# Antibody recognition of a helical surface on a Sediminicola histidine kinase

## The target and its site

The target was a histidine kinase from the bacterium Sediminicola, or possibly one domain of it. Histidine kinases are signalling enzymes that phosphorylate themselves on a histidine.

Target sequence: MKEVPHLNYIRELSGGDEVLEKKFIALIKNEFPIEKEIYLENLEDKKYKDTRQMVQKLKPKLNFLGLQEGYRLALRYEEDLQYEDPKLQKEFLEILERIESYINTL

The binder was an antibody Fv, a VH paired with a VL, numbered here sequentially along each chain.

Starting binder, VH then VL: VH: EVKLVESGGGLVKPGGSLKLSCAASGFPFSSFQMSWVRQTPEKRLEWVVSIFPLGSIDYLDSVKGRFTVSRDNARNILYLQMTSLRSEDTAMYFCARVGFNKKELALKMDVWGAGTSVTVSS VL: DVLMTQTPLSLPVSLGDQASISCRSSQTLELFEAYNYLDWFLQKPGQSPKLLIYKVSKRDSGVPDRFSGSGSGTDFTLKISRVEAEDLGVYYCFQGLFLPLTFGGGTKLEIK

Backbone model:
């Protein structure tokens, strides 16, 4: 188990302001499930250009949740998808499932 | 009133080391994210590293492992330790304060120093 | 890496002219459905960069209202309604959303 989501980056951005922290968390909780669903639909339909665009939209949330290794994996996956190669899809899904489980505890 | 002053630049051979300093004044230094940004001889601006108040650090990949950012909050000094220097590290190095606008949820590099020059040449 | 492409590379003007500078990003800079993280800097000759505009259209403190920014997604524009001599220099766009943080290549605003 290499890496788990956390709020350290969001807390730094918020400067210790709990109201701002909660606002960032709410924005992630509102957007992530929808983006994950669209990503999975595009991947299932083998729409790799659209899949790649959803990886691009999801990347900043990996960073906000402190997933630096996951962010680097997403960069490589994005590059692979440009060549219609979804070989990292299983690893990326594992990251998305960790995020989903984590944000549901918030 | 808010001021950033860089120092420590110079001429160094490839593989050499330098330590840059940035003296900050006029604001609560320990509460701000700080960045190093460099400008190449071709005038391209390149973000190098950011250090956050609680200790998180993001590096440009090409400098990771060679450059180390640190901060001394008691003395209001930001440091950049550079090692294994290469010719592509030749640049003017700027220290920048990263402010946060709460209303806009926006980070902004709102204060820059004048820079210190680093030349890496045989 | 997010590529930031500025056009034109050089923009010769007469004082009093309008000026318009374009910045295109290789990825959308929109986050949280409404937040576009695109900034503009001016570097005057012999000086360090100075923040003009952040978050597409928000002027930093002390920036004259003849500067305006617009755009969303991947296409952004900086406009100067009446160029003054103090506006001359190199303009850079900057994205602060994706690591590594990246600048455009610059647009030199100069007297023709």
């Amino acid at each position: 188990m290499k890496e788990v989501p956390h709020l350290n980056y969001i807390r730094e951005l918020s400067g210790g302001d709990e109201v701002l922290e909660k606002k960032f968390i709410a924005l992630i909780k509102n957007e992530f499930p929808i983006e994950k669903e669209i990503y999975l639909e595009n991947l299932e339909d083998k729409k790799y250009k659209d899949t790649r665009q959803m990886v691009q939209k999801l990347k900043p949330k990996l960073n906000f949740l402190g997933l630096q290794e996951g962010y680097r994996l997403a960069l490589r996956y994005e590059e692979d998808l440009q060549y219609e190669d979804p070989k990292l899809q299983k690893e990326f899904l594992e990251i998305l499932e960790r995020i989903e489980s984590y944000i549901n505890t918030l | 009133e808010v001021k950033l002053v860089e120092s420590g630049g110079g001429l160094v051979k490839p593989g050499g080391s330098l330590k840059l300093s940035c003296a900050a004044s006029g604001f609560p230094f320990s509460s701000f994210q700080m960045s190093w940004v460099r400008q190449t001889p071709e005038k391209r601006l390149e973000w190098v590293v950011s250090i956050f108040p609680l200790g998180s650090i993001d590096y440009l990949d090409s400098v990771k492992g060679r450059f180390t950012v640190s901060r001394d909050n008691a003395r209001n000094i930001l440091y950049l330790q550079m090692t294994s220097l290469r010719s592509e590290d030749t640049a003017m190095y700027f220290c920048a304060r990263v402010g946060f606008n709460k209303k806009e949820l926006a980070l902004k590099m709102d204060v820059w120093g004048a820079g210190t020059s680093v030349t890496v040449s045989s | 890496d997010v590529l930031m492409t500025q056009t034109p590379l050089s923009l010769p003007v007469s004082l009093g002219d309008q000026a318009s500078i374009s910045c295109r990003s290789s990825q959308t800079l929109e986050l949280f459905e409404a937040y576009n993280y695109l900034d503009w800097f001016l570097q005057k000759p012999g000086q360090s960069p100075k923040l003009l505009i952040y978050k597409v259209s928000k002027r930093d403190s002390g920036v004259p209202d003849r500067f305006s920014g617009s755009g969303s997604g991947t296409d952004f524009t900086l406009k100067i309604s009446r160029v003054e001599a103090e506006d001359l220099g190199v303009y850079y766009c900057f994205q602060g959303l994706f690591l590594p943080l990246t600048f455009g290549g610059g647009t030199k605003l100069e007297i023709k």

The site was mostly helical and chemically mixed. Target residues L13, L20, F24, L27 and F64 offered greasy surface, E12, D17 and E31 carried negative charge, and K23 and K59 carried positive charge. In the starting model, VH approached Y9 through F24, while VL covered F24 through E31 and the stretch from Q56 to Y71. Structures and binding outcomes alike were computed from modelled complexes of target and binder, and nothing was measured.

## The VH loops from E12 to F24

Round 1 made the mutation VH S56->R in CDR-H2. It was predicted to improve binding greatly, and it became the baseline. S56 had sat against target E12, hydrogen-bonding through both its side chain and its backbone. R56 kept the backbone bond, lay against Y9 and E12, and added a hydrogen bond to N63. A likely reason is that arginine is longer than serine and carries a positive charge that suits a site containing E12.

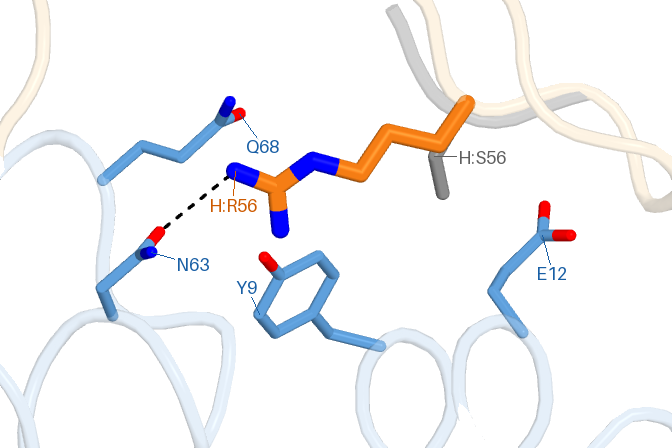
VH S56->R, with the old side chain in gray, the new one in orange and target residues Y9, E12, N63 and Q68 in blue. Each close-up shows one of several predicted models, with close polar atoms joined by dashes; the discussion ignores those that don't recur across predictions.

Round 2 turned to CDR-H3 with VH K102->L. Predicted affinity was far lower, so the baseline stood. K102 had formed a salt bridge with target D17 while resting on L20. L102 still touched L20 and gained S14, but it could not pair with the acid. Losing that charge probably cost more than the added greasy contact returned.

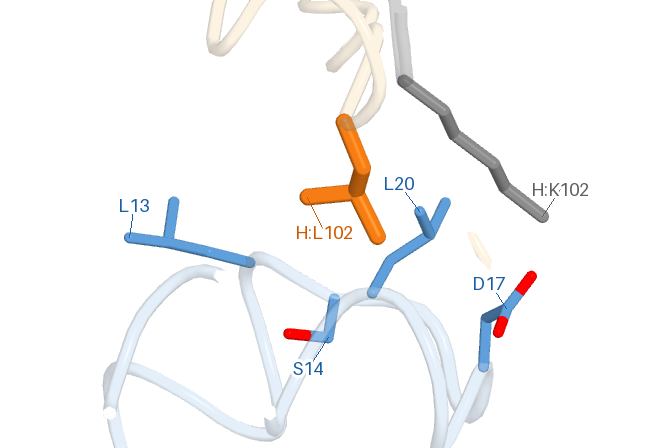
VH K102->L beside target residues L13, S14, D17 and L20.

Round 3 tested VH L105->Q, also in CDR-H3. Binding was predicted to be about the same, and the mutation was not carried forward. L105 had lain against target L20, K23 and F24, whereas Q105 kept only L20. New contacts from R56 and I57 to Q68 may have offset the loss, though the model does not settle this.

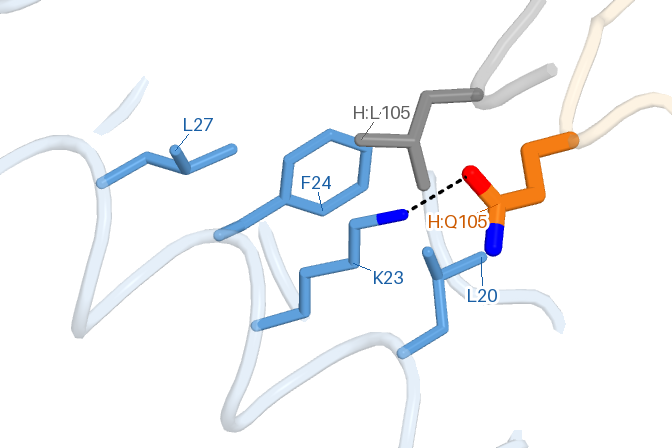
VH L105->Q beside target residues L20, K23, F24 and L27.

## CDR-L1 at F24 and F64

Round 4 made the mutation VL F32->D. It was expected to hurt binding severely, and the baseline was kept. F32 had filled a greasy patch formed by target F24, L27, I28 and F64, with E31 alongside. The variant could not be placed reliably against the target. The probable cause is a small, negatively charged side chain replacing a large aromatic one, on a nonpolar surface and next to another acid.

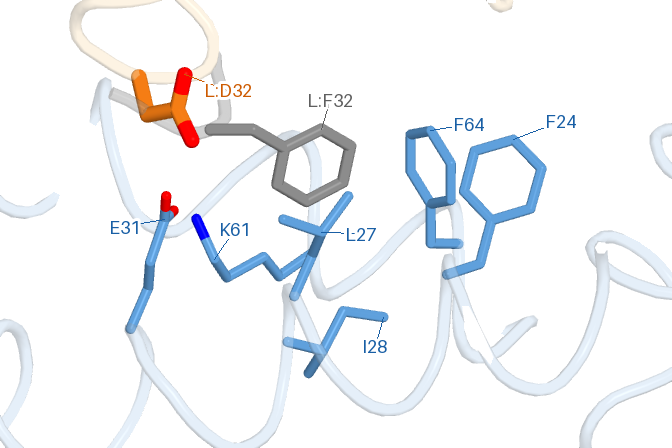
VL F32->D laid onto the earlier design's pose, with target residues F24, L27, I28, E31, K61 and F64.

## CDR-H2 at Y9, E12 and N63

Round 5 combined VH P53->L with VL G96->S. Predicted affinity was essentially unchanged, and neither mutation was kept. P53 had made only slight contact with target E12, while L53 gave it a backbone hydrogen bond. VL residue 96 had no steady contact before or after. VL F32 lost its contact with F24, which may have cancelled the gain.

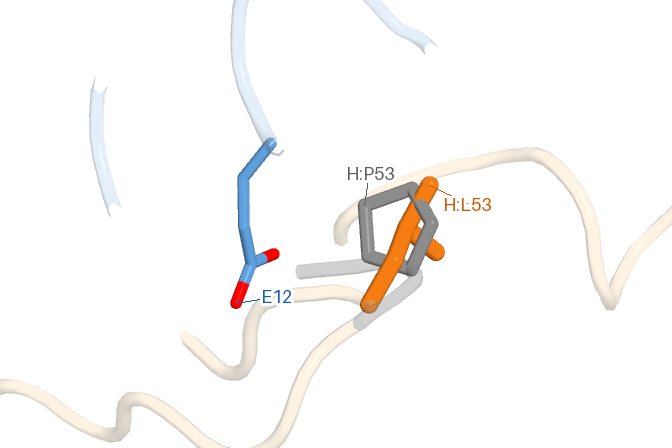
VH P53->L beside target residue E12.

Round 6 combined VH L54->E + G55->D + R56->L. The trio was predicted to bind far more weakly, and the baseline stayed in place. L54 had rested on target R11 and E12, G55 had given E12 a backbone hydrogen bond, and R56 had reached N63. None of the three replacements could be positioned with confidence. Two new acids near E12 and the loss of arginine's positive charge are all plausible causes, but the round cannot separate them.

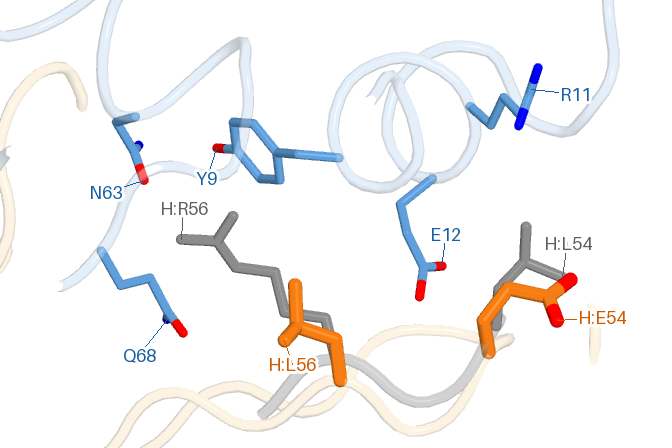
VH L54->E and R56->L laid onto the earlier design's pose, with target residues Y9, R11, E12, N63 and Q68.

Round 7 tested residue 56 alone, with VH R56->Q. It was expected to reduce affinity by a large margin and was not adopted. Q56 kept the backbone hydrogen bond to target E12 and the contact with Y9, but lost the hydrogen bond to N63. Glutamine is polar but shorter and uncharged, so the result suggests that polarity alone does not replace arginine here.

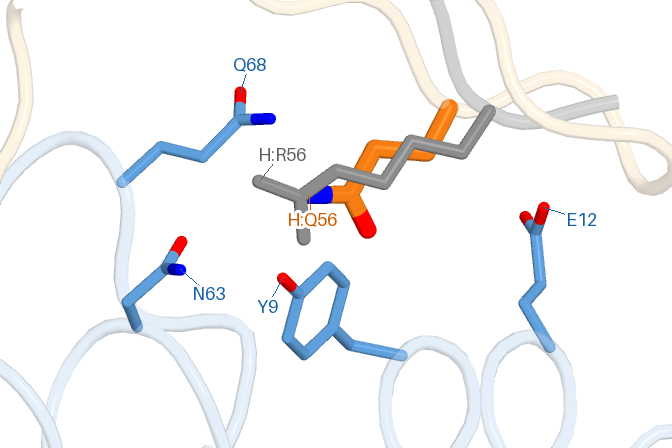
VH R56->Q beside target residues Y9, E12, N63 and Q68.

## The light-chain loops from Q56 to Y71, and CDR-H2

Round 8 made the mutation VL L31->Y in CDR-L1. It was predicted to bind more tightly and became the new baseline. L31 had offered only greasy contact, with target P60 and F64. Y31 still lay against P60 and added side-chain hydrogen bonds to K61 and to the backbone of K57. Tyrosine probably suited this mixed surface because it joins an aromatic ring to a polar hydroxyl.

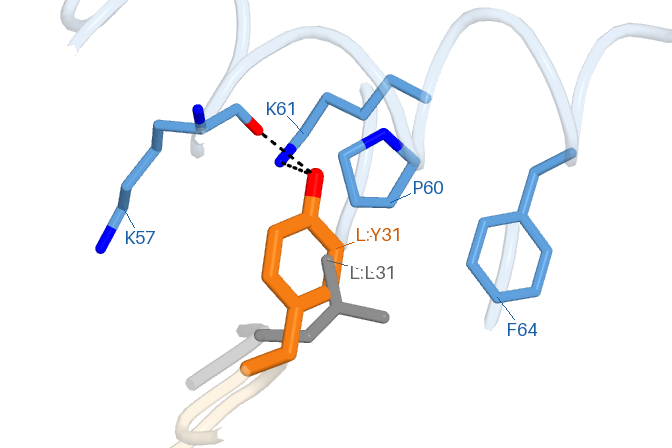
VL L31->Y beside target residues K57, P60, K61 and F64.

Round 9 paired VH G55->D with VL F98->H. The pair was expected to hurt binding, and the baseline did not change. D55 kept the backbone hydrogen bond to target E12 but set one negative charge near another. In CDR-L3, F98 had lain firmly against K59 and P60, while H98 made only light contact there. Charge repulsion and the loss of a greasy aromatic ring could both have contributed, and their shares are unknown.

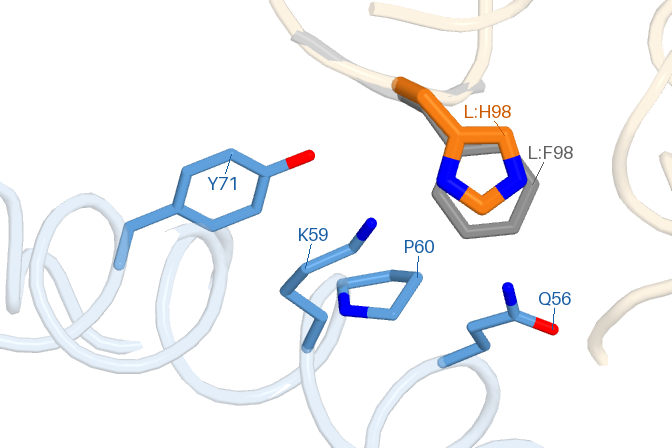
VL F98->H beside target residues Q56, K59, P60 and Y71.

Round 10 joined VH L54->H to VL L97->Y. Predicted affinity was far lower, so neither was carried forward. H54 kept both of L54's contacts with target E12, but Y97 lost L97's hold on P60. R56 also gave up its hydrogen bonds to E12 and to the backbone of N63. Those losses may explain the result, but not which mutation was responsible.

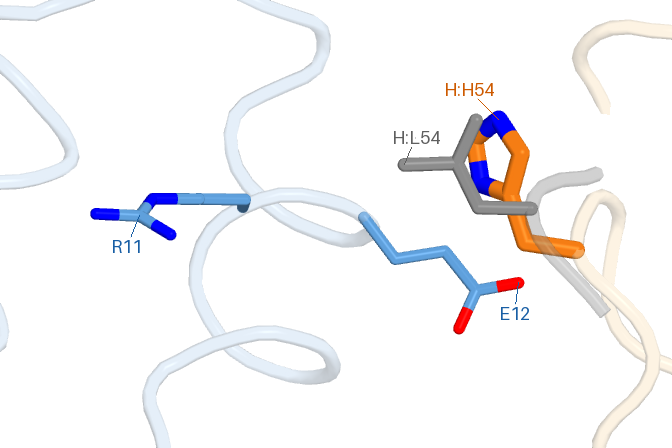
VH L54->H beside target residues R11 and E12.

Round 11 combined VH F52->H + P53->A. The pair was predicted to improve binding, and both entered the baseline. H52 kept F52's contacts with target Y9 and E12, while A53 gained a backbone hydrogen bond to E12 and lay closer against it. A smaller residue at 53 may have fitted better beside E12. L53 had made a similar backbone bond without clear benefit, however, so that bond alone is a weak explanation, and the effect of H52 was not isolated.

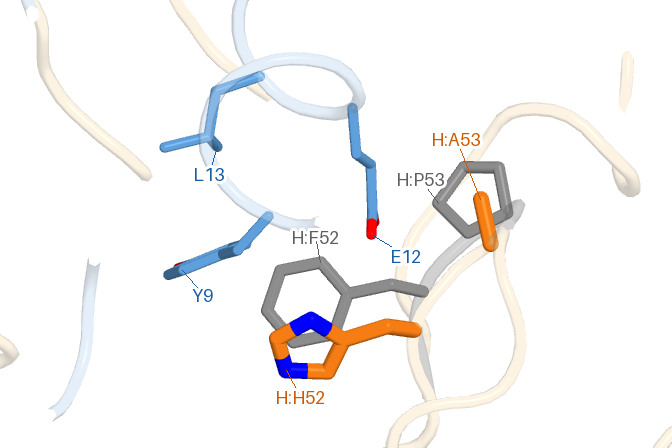
VH F52->H and P53->A beside target residues Y9, E12 and L13.

## The light chain at Y71 and E31

Round 12 made the mutation VL L99->P in CDR-L3. It was predicted to impair binding, and the baseline was retained. P99 still lay against target Y71, kept the backbone hydrogen bond to it, and even touched N63. The local contacts therefore do not explain the drop. Hydrogen bonds were lost elsewhere, from Q27 to E78 and from Y31 to K61, which may be part of the answer.

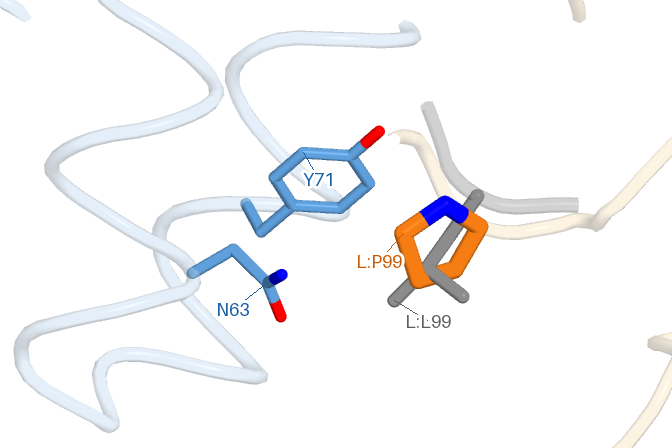
VL L99->P beside target residues N63 and Y71.

Round 13 combined VL F32->S + L99->Y. The double mutant was predicted to bind more weakly and was set aside. Y99 matched L99's contacts with target Y71. S32 gained a hydrogen bond to E31 but lost F32's broad contact with F24, L27, I28 and F64. A small polar side chain probably could not cover that greasy patch, although the contribution of Y99 remains unseparated.

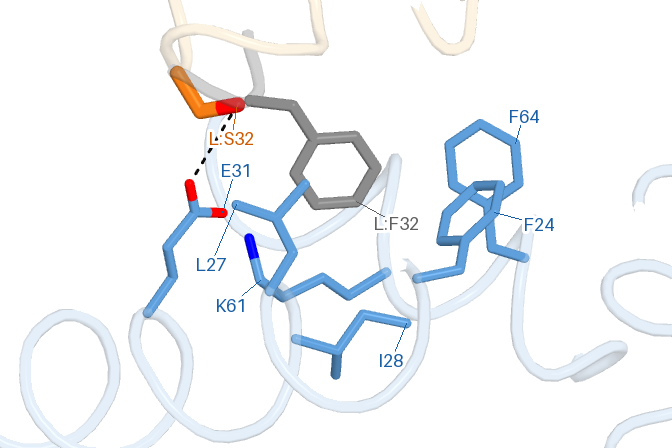
VL F32->S beside target residues F24, L27, I28, E31, K61 and F64.

## CDR-H3 from L13 to L20

Round 14 tested VH K102->Y. Predicted affinity was lower, and K102 stayed. By now K102 was modelled with a hydrogen bond to the backbone of target S14 and contact with L20. Y102 touched S14, G15 and L20 but lost that bond. As with K102->L, more surface contact did not make up for the missing positive charge, which may be what matters near D17.

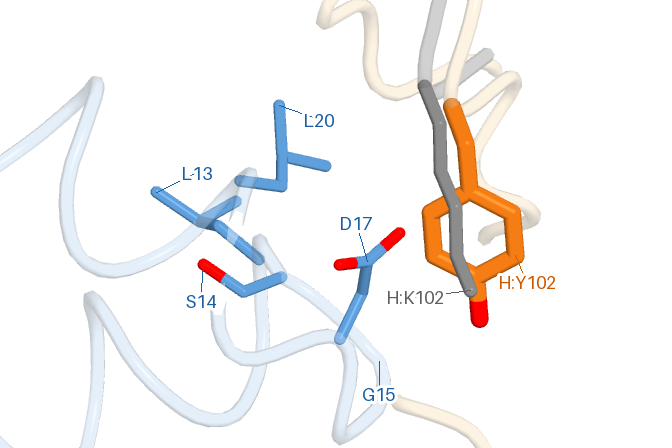
VH K102->Y beside target residues L13, S14, G15, D17 and L20.

Round 15 combined VH F100->L + K103->G with VL L101->H. The trio was expected to enhance affinity, and all three mutations entered the baseline. L100 kept F100's contact with target L13 but gave up F24. G103 made only faint contact with L20, and residue 101 had no steady contact in either version. VH L107 gained Y9, yet several other contacts disappeared. The contacts do not account for the improvement, and no single mutation can be credited.

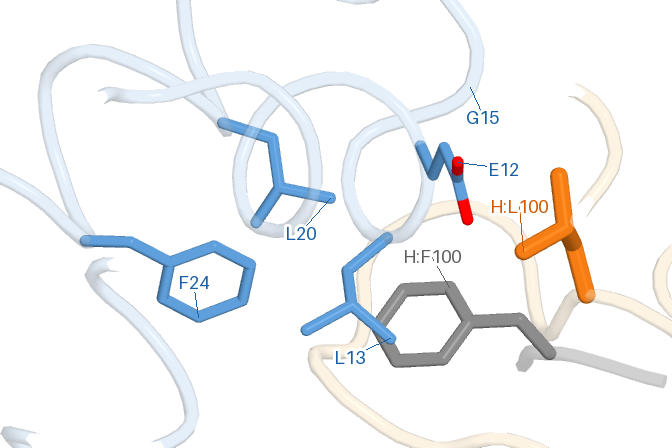
VH F100->L beside target residues E12, L13, G15, L20 and F24.

## CDR-H2 at N63 and Q68, with CDR-L1 and CDR-L3

Round 16 returned residue 56 to its original identity with VH R56->S. It was predicted to impair binding drastically, and R56 was retained. R56 had hydrogen-bonded to both the side chain and the backbone of target N63 and had lain against Q68. S56 could not be placed with confidence. Serine is short and uncharged, so it probably could not replace those contacts.

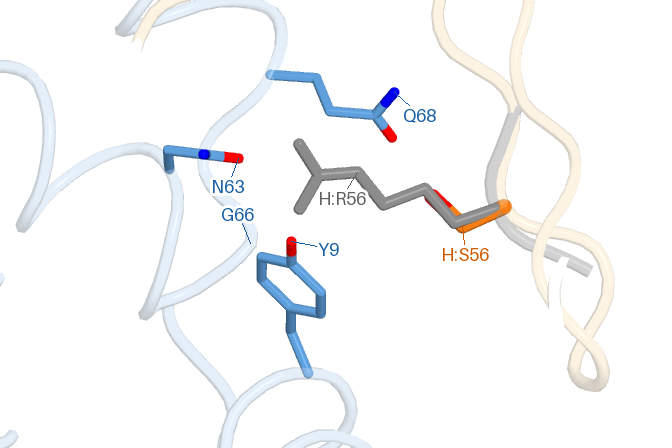
VH R56->S laid onto the earlier design's pose, with target residues Y9, N63, G66 and Q68.

Round 17 combined VH L54->M with VL Y35->L + L99->V. Binding was predicted to be weaker, and the baseline held. M54 kept target N8 but lost E12, and L35 lost Y35's hydrogen bond to K23. V99 preserved L99's contacts with Y71. The loss of a polar partner for K23 is a reasonable suspect, but the three effects cannot be separated.

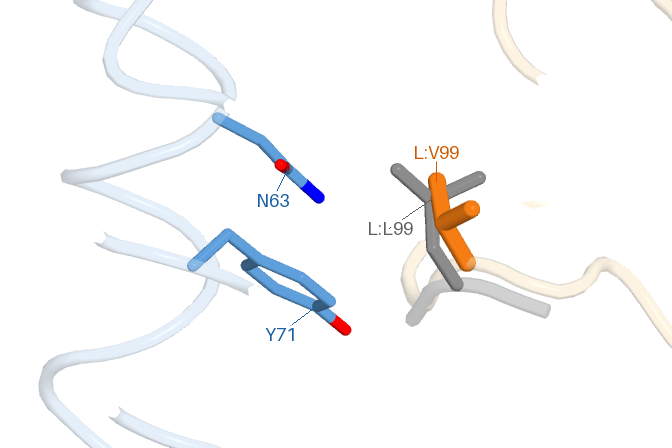
VL L99->V beside target residues N63 and Y71.

Round 18 made the mutation VL F32->I. It was expected to reduce affinity, and F32 stayed. I32 touched target F24 and L27 but lost I28, E31 and F64. Isoleucine is greasy yet smaller and not aromatic, so it probably covered too little of the patch.

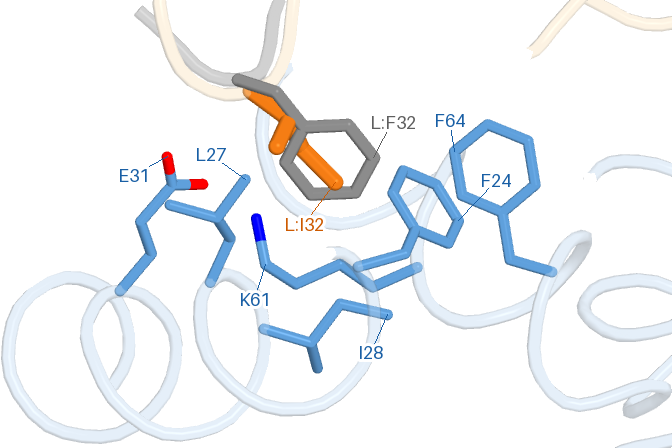
VL F32->I beside target residues F24, L27, I28, E31, K61 and F64.

The best design overall was therefore the baseline set in round 15. It carried VH F52->H, P53->A, S56->R, F100->L and K103->G, with VL L31->Y and L101->H, and its predicted affinity was far higher than that of the starting design.

Best design, VH then VL: VH: EVKLVESGGGLVKPGGSLKLSCAASGFPFSSFQMSWVRQTPEKRLEWVVSIHALGRIDYLDSVKGRFTVSRDNARNILYLQMTSLRSEDTAMYFCARVGLNKGELALKMDVWGAGTSVTVSS VL: DVLMTQTPLSLPVSLGDQASISCRSSQTLEYFEAYNYLDWFLQKPGQSPKLLIYKVSKRDSGVPDRFSGSGSGTDFTLKISRVEAEDLGVYYCFQGLFLPHTFGGGTKLEIK

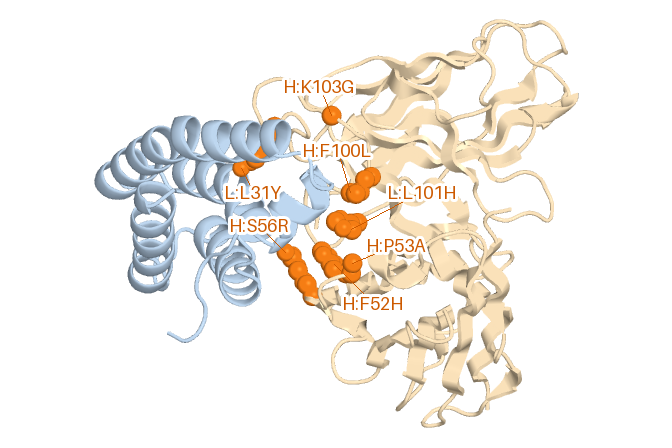
The whole final complex, with the target in pale blue, the binder in pale orange and the side chains that differ from the start as orange spheres.

## What this target wants from a binder

The predictions most clearly favor arginine at VH 56, where a long, positively charged side chain can reach target N63 and Q68. Serine and glutamine were each far worse when tested alone, and leucine failed as part of a trio.

At VL 32 they favor a large aromatic side chain over the patch formed by L27, I28 and F64. Aspartate and isoleucine both weakened predicted binding on their own, and serine did so alongside another mutation. At VL 31, tyrosine was favored over leucine because it could combine ring contact with hydrogen bonds around K57 and K61.

Lysine is the favored choice at VH 102, since leucine and tyrosine both lost ground. The reason is less certain, because the final model shows no lasting contact for K102. Near E12, a small residue at VH 53 and histidine at VH 52 look favorable, but they were tested only as a pair. New acids at VH 54 and 55 are best avoided, though they too appeared only in combinations.

In CDR-L3, leucine at VL 99 was not bettered by proline, tyrosine or valine, although only proline was tested alone. Greasy residues at VL 97 and 98, against P60, also seem worth keeping, with the same caution about combined mutations. VH 105 looks more tolerant, since glutamine there changed little. The gain that came with L100, G103 and H101 should be treated as belonging to the set until each is tested alone.